# Design review: a minibinder against a pyrroline-5-carboxylate reductase domain protein

The target is a pyrroline-5-carboxylate reductase catalytic N-terminal domain-containing protein from Sphingomonas aquatilis, or possibly one domain of it: MRIGVIGAGWLGSTVGRLWVEAGHEVLFSSRTPSKLEELTAELGDNAIAGSFLDAAEFGEVALLSVRYPALPSLVMQVGDALAGRIVLDACNPFPPDRAEVIAAVEAAGVARTTQRHLPRARLVRAFSSVDADEIAVSAERRHGGRPLGVPLVSDDVEAMAVAEDLVRDCGCDPLNLGTMAHARIIENGEAGFRLHANVDGLRSILMRA

The starting binder, a helical design of 70 residues: MSAIGRLFEQMREALAEPGATFEDAAFEFEARLDAAPDEEIDDRELYRAEQLLYDLQGKPASEVRAALER

A model of the two together, with the target as the first chain:
Amino acid sequence: MRIGVIGAGWLGSTVGRLWVEAGHEVLFSSRTPSKLEELTAELGDNAIAGSFLDAAEFGEVALLSVRYPALPSLVMQVGDALAGRIVLDACNPFPPDRAEVIAAVEAAGVARTTQRHLPRARLVRAFSSVDADEIAVSAERRHGGRPLGVPLVSDDVEAMAVAEDLVRDCGCDPLNLGTMAHARIIENGEAGFRLHANVDGLRSILMRA
Amino acid sequence: MSAIGRLFEQMREALAEPGATFEDAAFEFEARLDAAPDEEIDDRELYRAEQLLYDLQGKPASEVRAALER
């Protein structure tokens, strides 16, 4: 399928590379697309570089993996293009932000704060709670290993099913944790954040209650 | 020294000032990062740096300074 990577930093480029290797067409984007020429040259004909808007228009599905303070400006550029689209939200509020953003995350959590920026997107929290290097390690072992479990939450059942398939295409196993009401447990500082285990291990810890 | 390493050094220096807070120093780190040429920023190093800074939120300035020593 056509996938737009909105933010080809370390996580975005790691996941996007695995999707190209799985046979998807991927448009990688950054604020400086020329920086991505080496990456796309290495990956061949299924890898394209462009702007954030290019990725949003290209993708049947988008991966959102930008630095959190960039979201307000990004939404002004791509919000209309992402309306009605399935968006895999990997963003975390890692760099400290404005007080109002910090307060929104404390009150509503990361998932709902991102949804507030993109109210018309069909959002799935995906790849937000696992280390990019652990995804790559799992992909290398897919023939003889126990895949990394990747927890997912979404209010959209169809978007969830798409996200599950795209997680499998990275050589990982998806774990559907249900709706956005469950998003907090996989946010930074919580039990499911960077809990690097296979799906059985994740269930044992995250679904015991 | 990498671009991220230089930004950490500047942050450490800011945190040595009396009355310095993590929040102010982190805000300046982000402003300098945003102004830096993209080509100078190593993506993996930035990925790790953001996680470190998030984990240091709420820590006293002296503890943050010590953690920013490589």

The site has a basic side formed by target Arg31, Lys35 and Arg67, a patch around target Trp10, Ala132 and Asp133, and a largely nonpolar target loop of Pro93, Phe94, Pro95 and Pro96, with Asn188 and Arg194 nearby. The binder meets it with helices 2 and 3 and the loop between them.

All structures and binding effects here are computed predictions, not measurements. Each design is built on the template, the best design so far, and compared with it. The starting binder is the first template.

## The connecting loop and helix 3

The first design changes aspartate 38 to tyrosine, leucine 46 to glutamate and tyrosine 47 to methionine. Predicted binding is far weaker. In the template, binder Asp38 forms a salt bridge with target Arg31, while binder Tyr47 rests against target Trp10 and hydrogen-bonds to the backbone of target Ala132. Losing these interactions is a plausible cause, but the new complex is too uncertain to read contacts from.

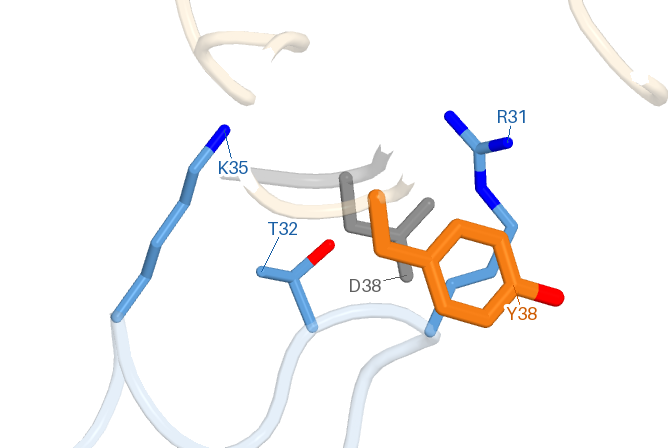
Aspartate 38 to tyrosine, with the old side chain in gray, the new in orange, and target Arg31, Thr32 and Lys35 in blue. Each close-up shows one of several predicted models, with close polar atoms joined by dashes; a bond that most other predictions lack is treated as absent in the text.

With arginine 44 to serine, glutamate 50 to arginine and glutamine 51 to phenylalanine, predicted affinity falls sharply. Again the binder cannot be placed reliably. The template pairs binder Arg44 with target Asp133 and binder Glu50 with target Arg67, so removing one charge and reversing the other probably spoils the electrostatic match.

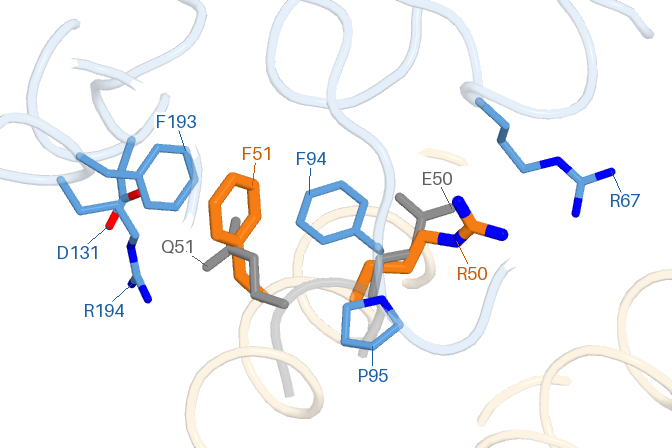
Glutamate 50 to arginine and glutamine 51 to phenylalanine, near target Arg67, Phe94 and Arg194.

## Around target Phe94 and Arg67

Changing leucine 53 to phenylalanine and glutamate 69 to leucine makes the modelled interaction stronger, and this design becomes the template. Binder Leu53 has no consistent partner, whereas Phe53 reaches from helix 3 to target Phe94. Binder position 69, in helix 4, has no regular target contact in either form. Aromatic packing is the likelier explanation, although the changes are not tested separately.

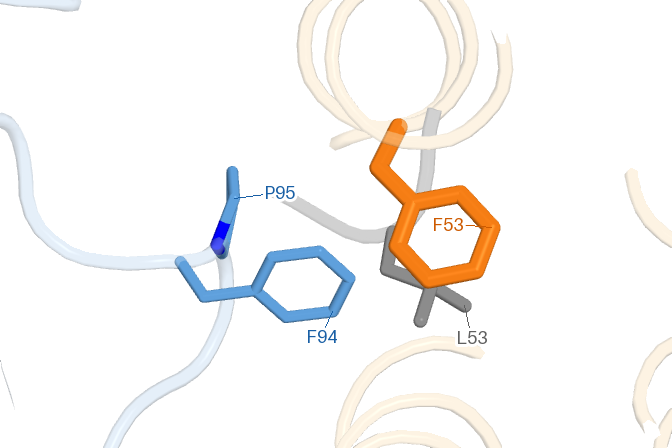
Leucine 53 to phenylalanine, beside target Phe94 and Pro95.

Next come aspartate 43 to glutamine and glutamate 50 to lysine, and predicted binding is reduced. Binder Lys50 gains a hydrogen bond to the backbone of target Asn92, but neutral Gln43 gives up the salt bridge to target Lys35. The binder's connecting loop also loses polar contacts with target Thr32 and Lys35, and these losses may outweigh the gain.

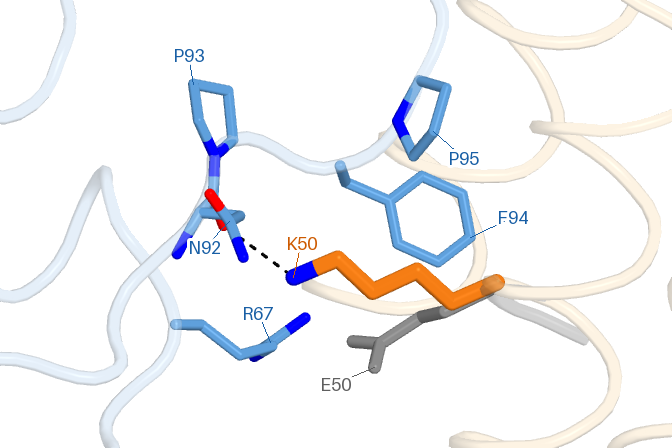
Glutamate 50 to lysine, with target Arg67, Asn92, Phe94 and Pro95.

A design combining glutamate 30 to aspartate, arginine 44 to phenylalanine and leucine 46 to glutamate has weaker predicted binding. Binder Asp30 and Phe44 keep their predecessors' contacts, and Glu46 even adds a salt bridge to target Arg67. The cost may lie elsewhere: binder Phe22 leaves target Pro96, and binder Asp38 loses bonds to target Thr32 and Lys35.

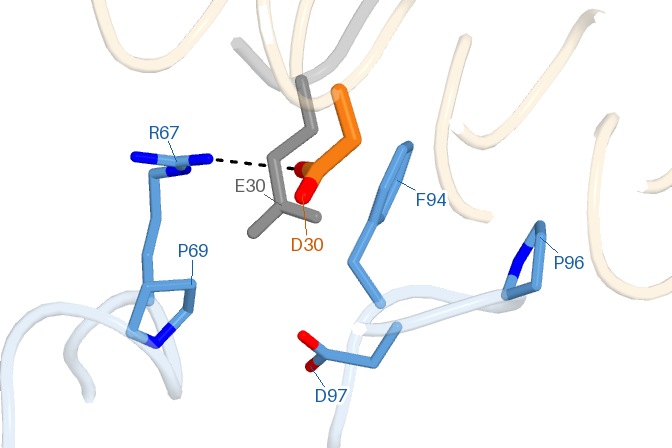
Glutamate 30 to aspartate, with target Arg67, Phe94 and Asp97.

## The target's proline-rich loop and Asn188

Taken together, phenylalanine 27 to arginine, arginine 44 to glutamine and tyrosine 54 to isoleucine make predicted affinity fall. Binder Tyr54 lies against target Pro95, Asn188 and Phe193, while the shorter Ile54 meets target Phe94 and Phe193. In helix 2, binder Phe27 rests on target Arg98, but Arg27 only grazes the loop. Reduced packing at either position could be responsible.

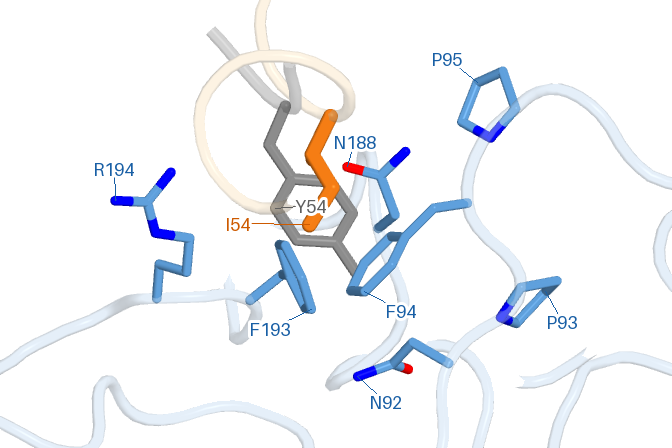
Tyrosine 54 to isoleucine, among target Phe94, Pro95, Asn188 and Phe193.

After leucine 33 to phenylalanine and glutamine 57 to leucine, the modelled interaction gets much weaker. Binder Phe33 still touches target Arg67. Binder Leu57, just past helix 3, stays against target Pro95 but cannot make glutamine's hydrogen bond to target Asn188. That loss may contribute, along with a loosened hold by binder Asp38.

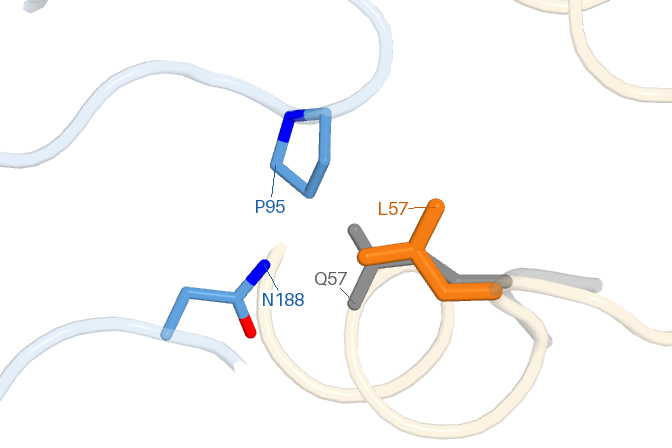
Glutamine 57 to leucine, with target Pro95 and Asn188.

Pairing leucine 46 to methionine with glutamine 57 to histidine reduces predicted binding. Binder Met46 gains contact with target Phe94, but His57, though polar, loses the hydrogen bond to target Asn188. Both replacements at position 57 drop this bond, which suggests that glutamine's amide and reach suit the spot.

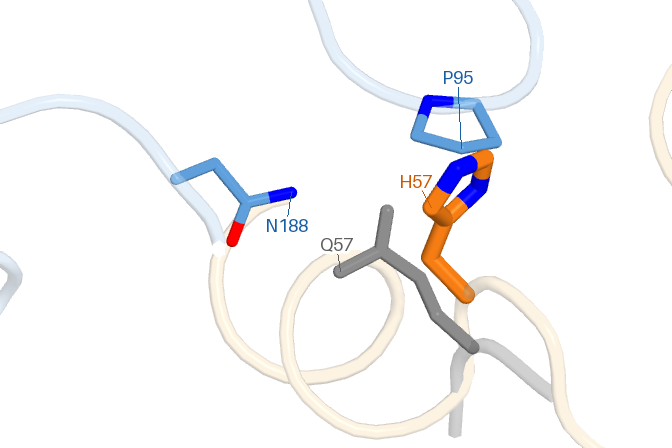
Glutamine 57 to histidine, with target Pro95 and Asn188.

## Helix 2 and the loop that follows it

Helix 2 now takes glutamate 23 to aspartate, phenylalanine 27 to arginine and alanine 31 to arginine. Predicted affinity rises, and all three changes enter the template. Binder Asp23 keeps contact with target Pro96, position 27 shifts there from target Arg98, and binder Arg31 finds no lasting partner. The benefit may be indirect, since binder Asp34 gains a salt bridge to target Arg98 and binder Tyr54 a hydrogen bond to the backbone of target Pro93.

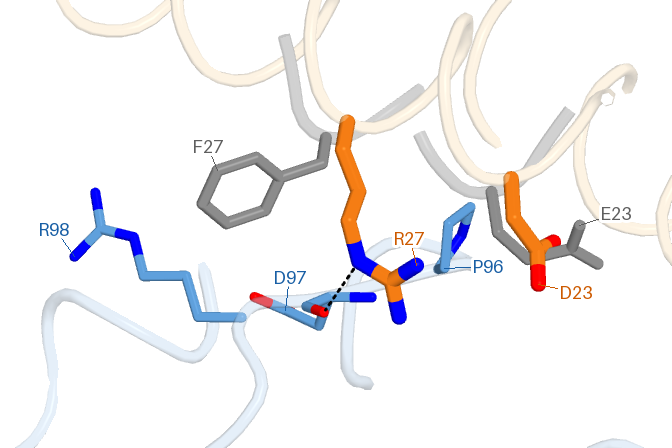
Phenylalanine 27 to arginine and glutamate 23 to aspartate, by target Pro96, Asp97 and Arg98.

With alanine 35 to glutamate, alanine 36 to isoleucine and leucine 56 to serine, predicted binding is weaker. None of these positions consistently touches the target before or after, so their own contacts do not explain the result. Elsewhere, binder Asp34 loses its bridge to target Arg98, and binder Phe53 leaves target Pro95.

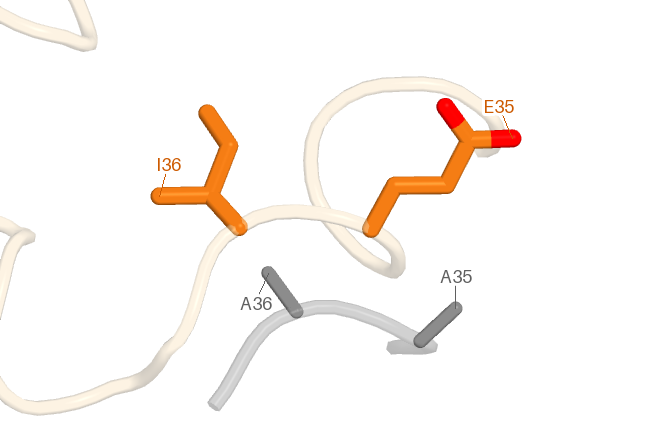
Alanine 35 to glutamate and alanine 36 to isoleucine, with no target residue close enough to draw.

Another design repeats alanine 36 to isoleucine and leucine 56 to serine, this time with arginine 65 to isoleucine. Predicted binding is improved, making this the template. Binder Ile36 hydrogen-bonds through its backbone to target Arg31, while binder Ser56 and Ile65 stay out of the interface. Binder Met11, Phe22 and Asp23 gain contacts with target Pro96, Pro95 and Ala99, respectively, suggesting a shift in how the binder sits. The difference from the preceding design lies in keeping Ala35, adding Ile65, or both.

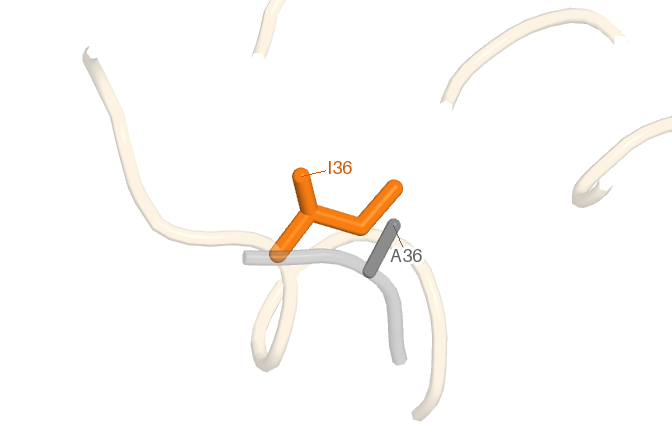
Alanine 36 to isoleucine, with no target residue close enough to draw.

## The Trp10 patch and binder helix 1

Changing glutamate 39 to threonine, arginine 44 to methionine and tyrosine 47 to asparagine makes the modelled interaction far weaker. No dependable binding arrangement emerges. In the template, binder Glu39 only brushes the target, but Arg44 and Tyr47 both cover target Trp10 and bond to target Asp133 and Ala132, respectively. Losing that charge and that ring is the likely problem.

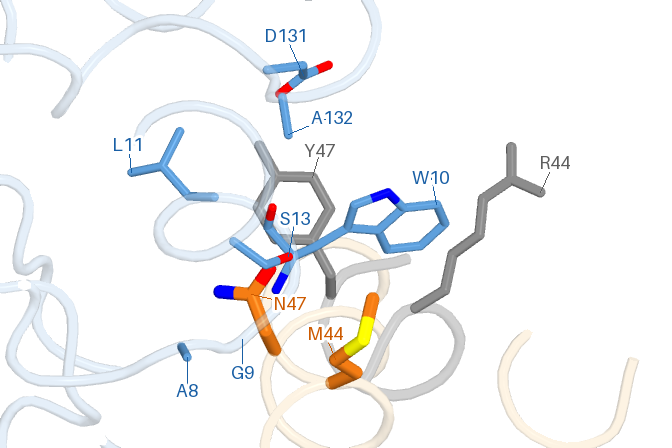
Tyrosine 47 to asparagine and arginine 44 to methionine, near target Trp10, Asp131 and Ala132.

For methionine 11 to phenylalanine, aspartate 24 to glutamate and serine 56 back to leucine, predicted affinity falls. Binder Met11 reaches target Pro96 from helix 1, and Phe11 does not, perhaps because a rigid ring fits less readily than a flexible chain. The other changed positions remain outside the interface, while binder Asp23 loses its hold on target Ala99.

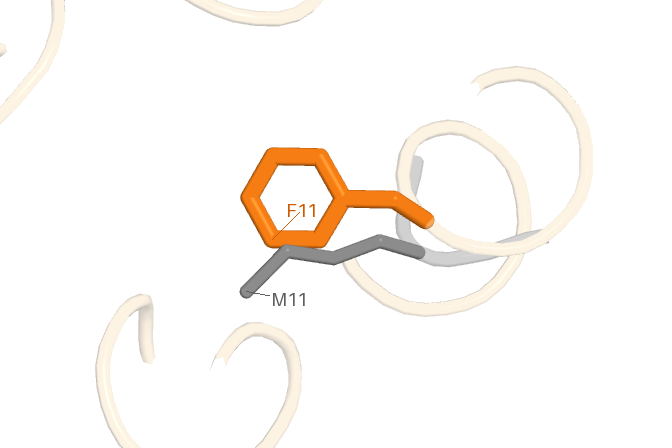
Methionine 11 to phenylalanine, with the old binder laid onto the new pose and no target residue close enough to draw.

## The C-terminal half of helix 3

Glutamate 50 to arginine, combined with phenylalanine 53 to tyrosine, greatly reduces predicted binding. Binder Arg50 still touches target Phe94 but brings a positive charge close to target Arg67, where repulsion is likely. Binder Tyr53 keeps target Phe94 and Pro95 but loses Pro96, so its hydroxyl may also suit this nonpolar surface poorly.

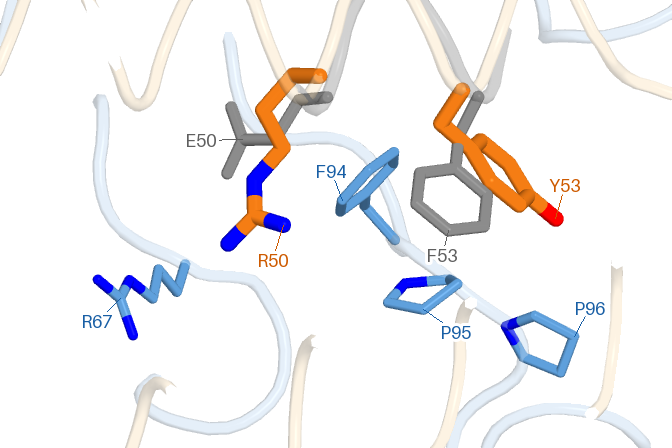
Phenylalanine 53 to tyrosine and glutamate 50 to arginine, with target Arg67, Phe94, Pro95 and Pro96.

With glutamine 51 to arginine, tyrosine 54 to phenylalanine and glutamine 57 to glutamate, predicted binding is much weaker. Binder Arg51 trades a hydrogen bond to target Arg194 for a salt bridge to target Asp131. Binder Phe54, lacking a hydroxyl, loses the bond to the backbone of target Pro93, and binder Glu57 loses the one to target Asn188. New charge pairing apparently cannot make up for these losses.

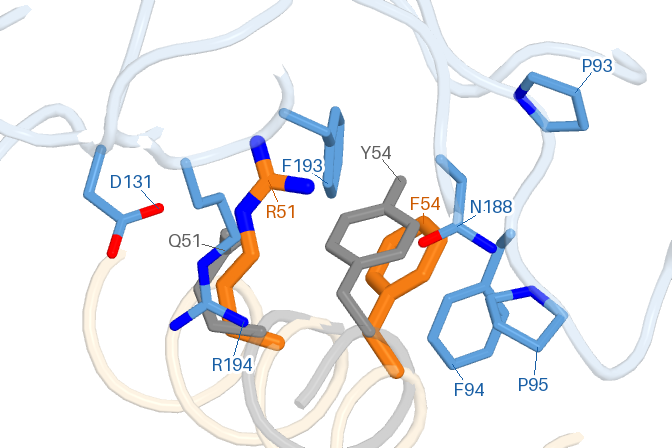
Tyrosine 54 to phenylalanine and glutamine 51 to arginine, with target Pro93, Asp131, Asn188 and Arg194.

## The whole interface

The best design is the template that carries Asp23, Arg27, Arg31, Ile36, Phe53, Ser56, Ile65 and Leu69. Its predicted binding is far stronger than the starting binder's.

Its sequence: MSAIGRLFEQMREALAEPGATFDDAAREFERRLDAIPDEEIDDRELYRAEQLFYDSQGKPASEVIAALLR

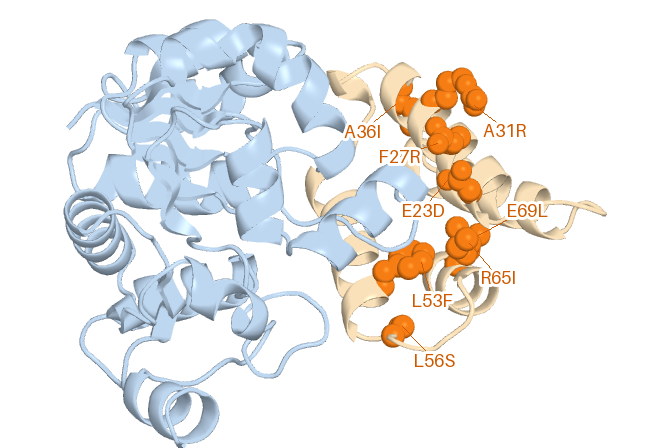
The whole complex, with the target in pale blue, the binder in pale orange, and side chains that differ from the start as orange spheres.

Every design combines several changes, so preferences at single positions are inferences. The predictions favor nonpolar cover for target Phe94, Pro95 and Pro96, supplied by binder Met11, Phe22, Phe29 and Phe53. Beside it they favor hydrogen-bonding side chains: binder Gln51, Tyr54 and Gln57, directed at target Arg194, Pro93 and Asn188. They also favor acids facing the target's basic residues, notably binder Asp34, Asp38 and Asp43, and the long basic Arg44 with the aromatic Tyr47 over target Trp10.

The predictions disfavor designs that put a positive charge at binder position 50, replace Arg44, remove the ring at 47, or give up the hydroxyl at 54 or the amide at 57. They favor preserving this packing and hydrogen bonding over adding a salt bridge at their expense.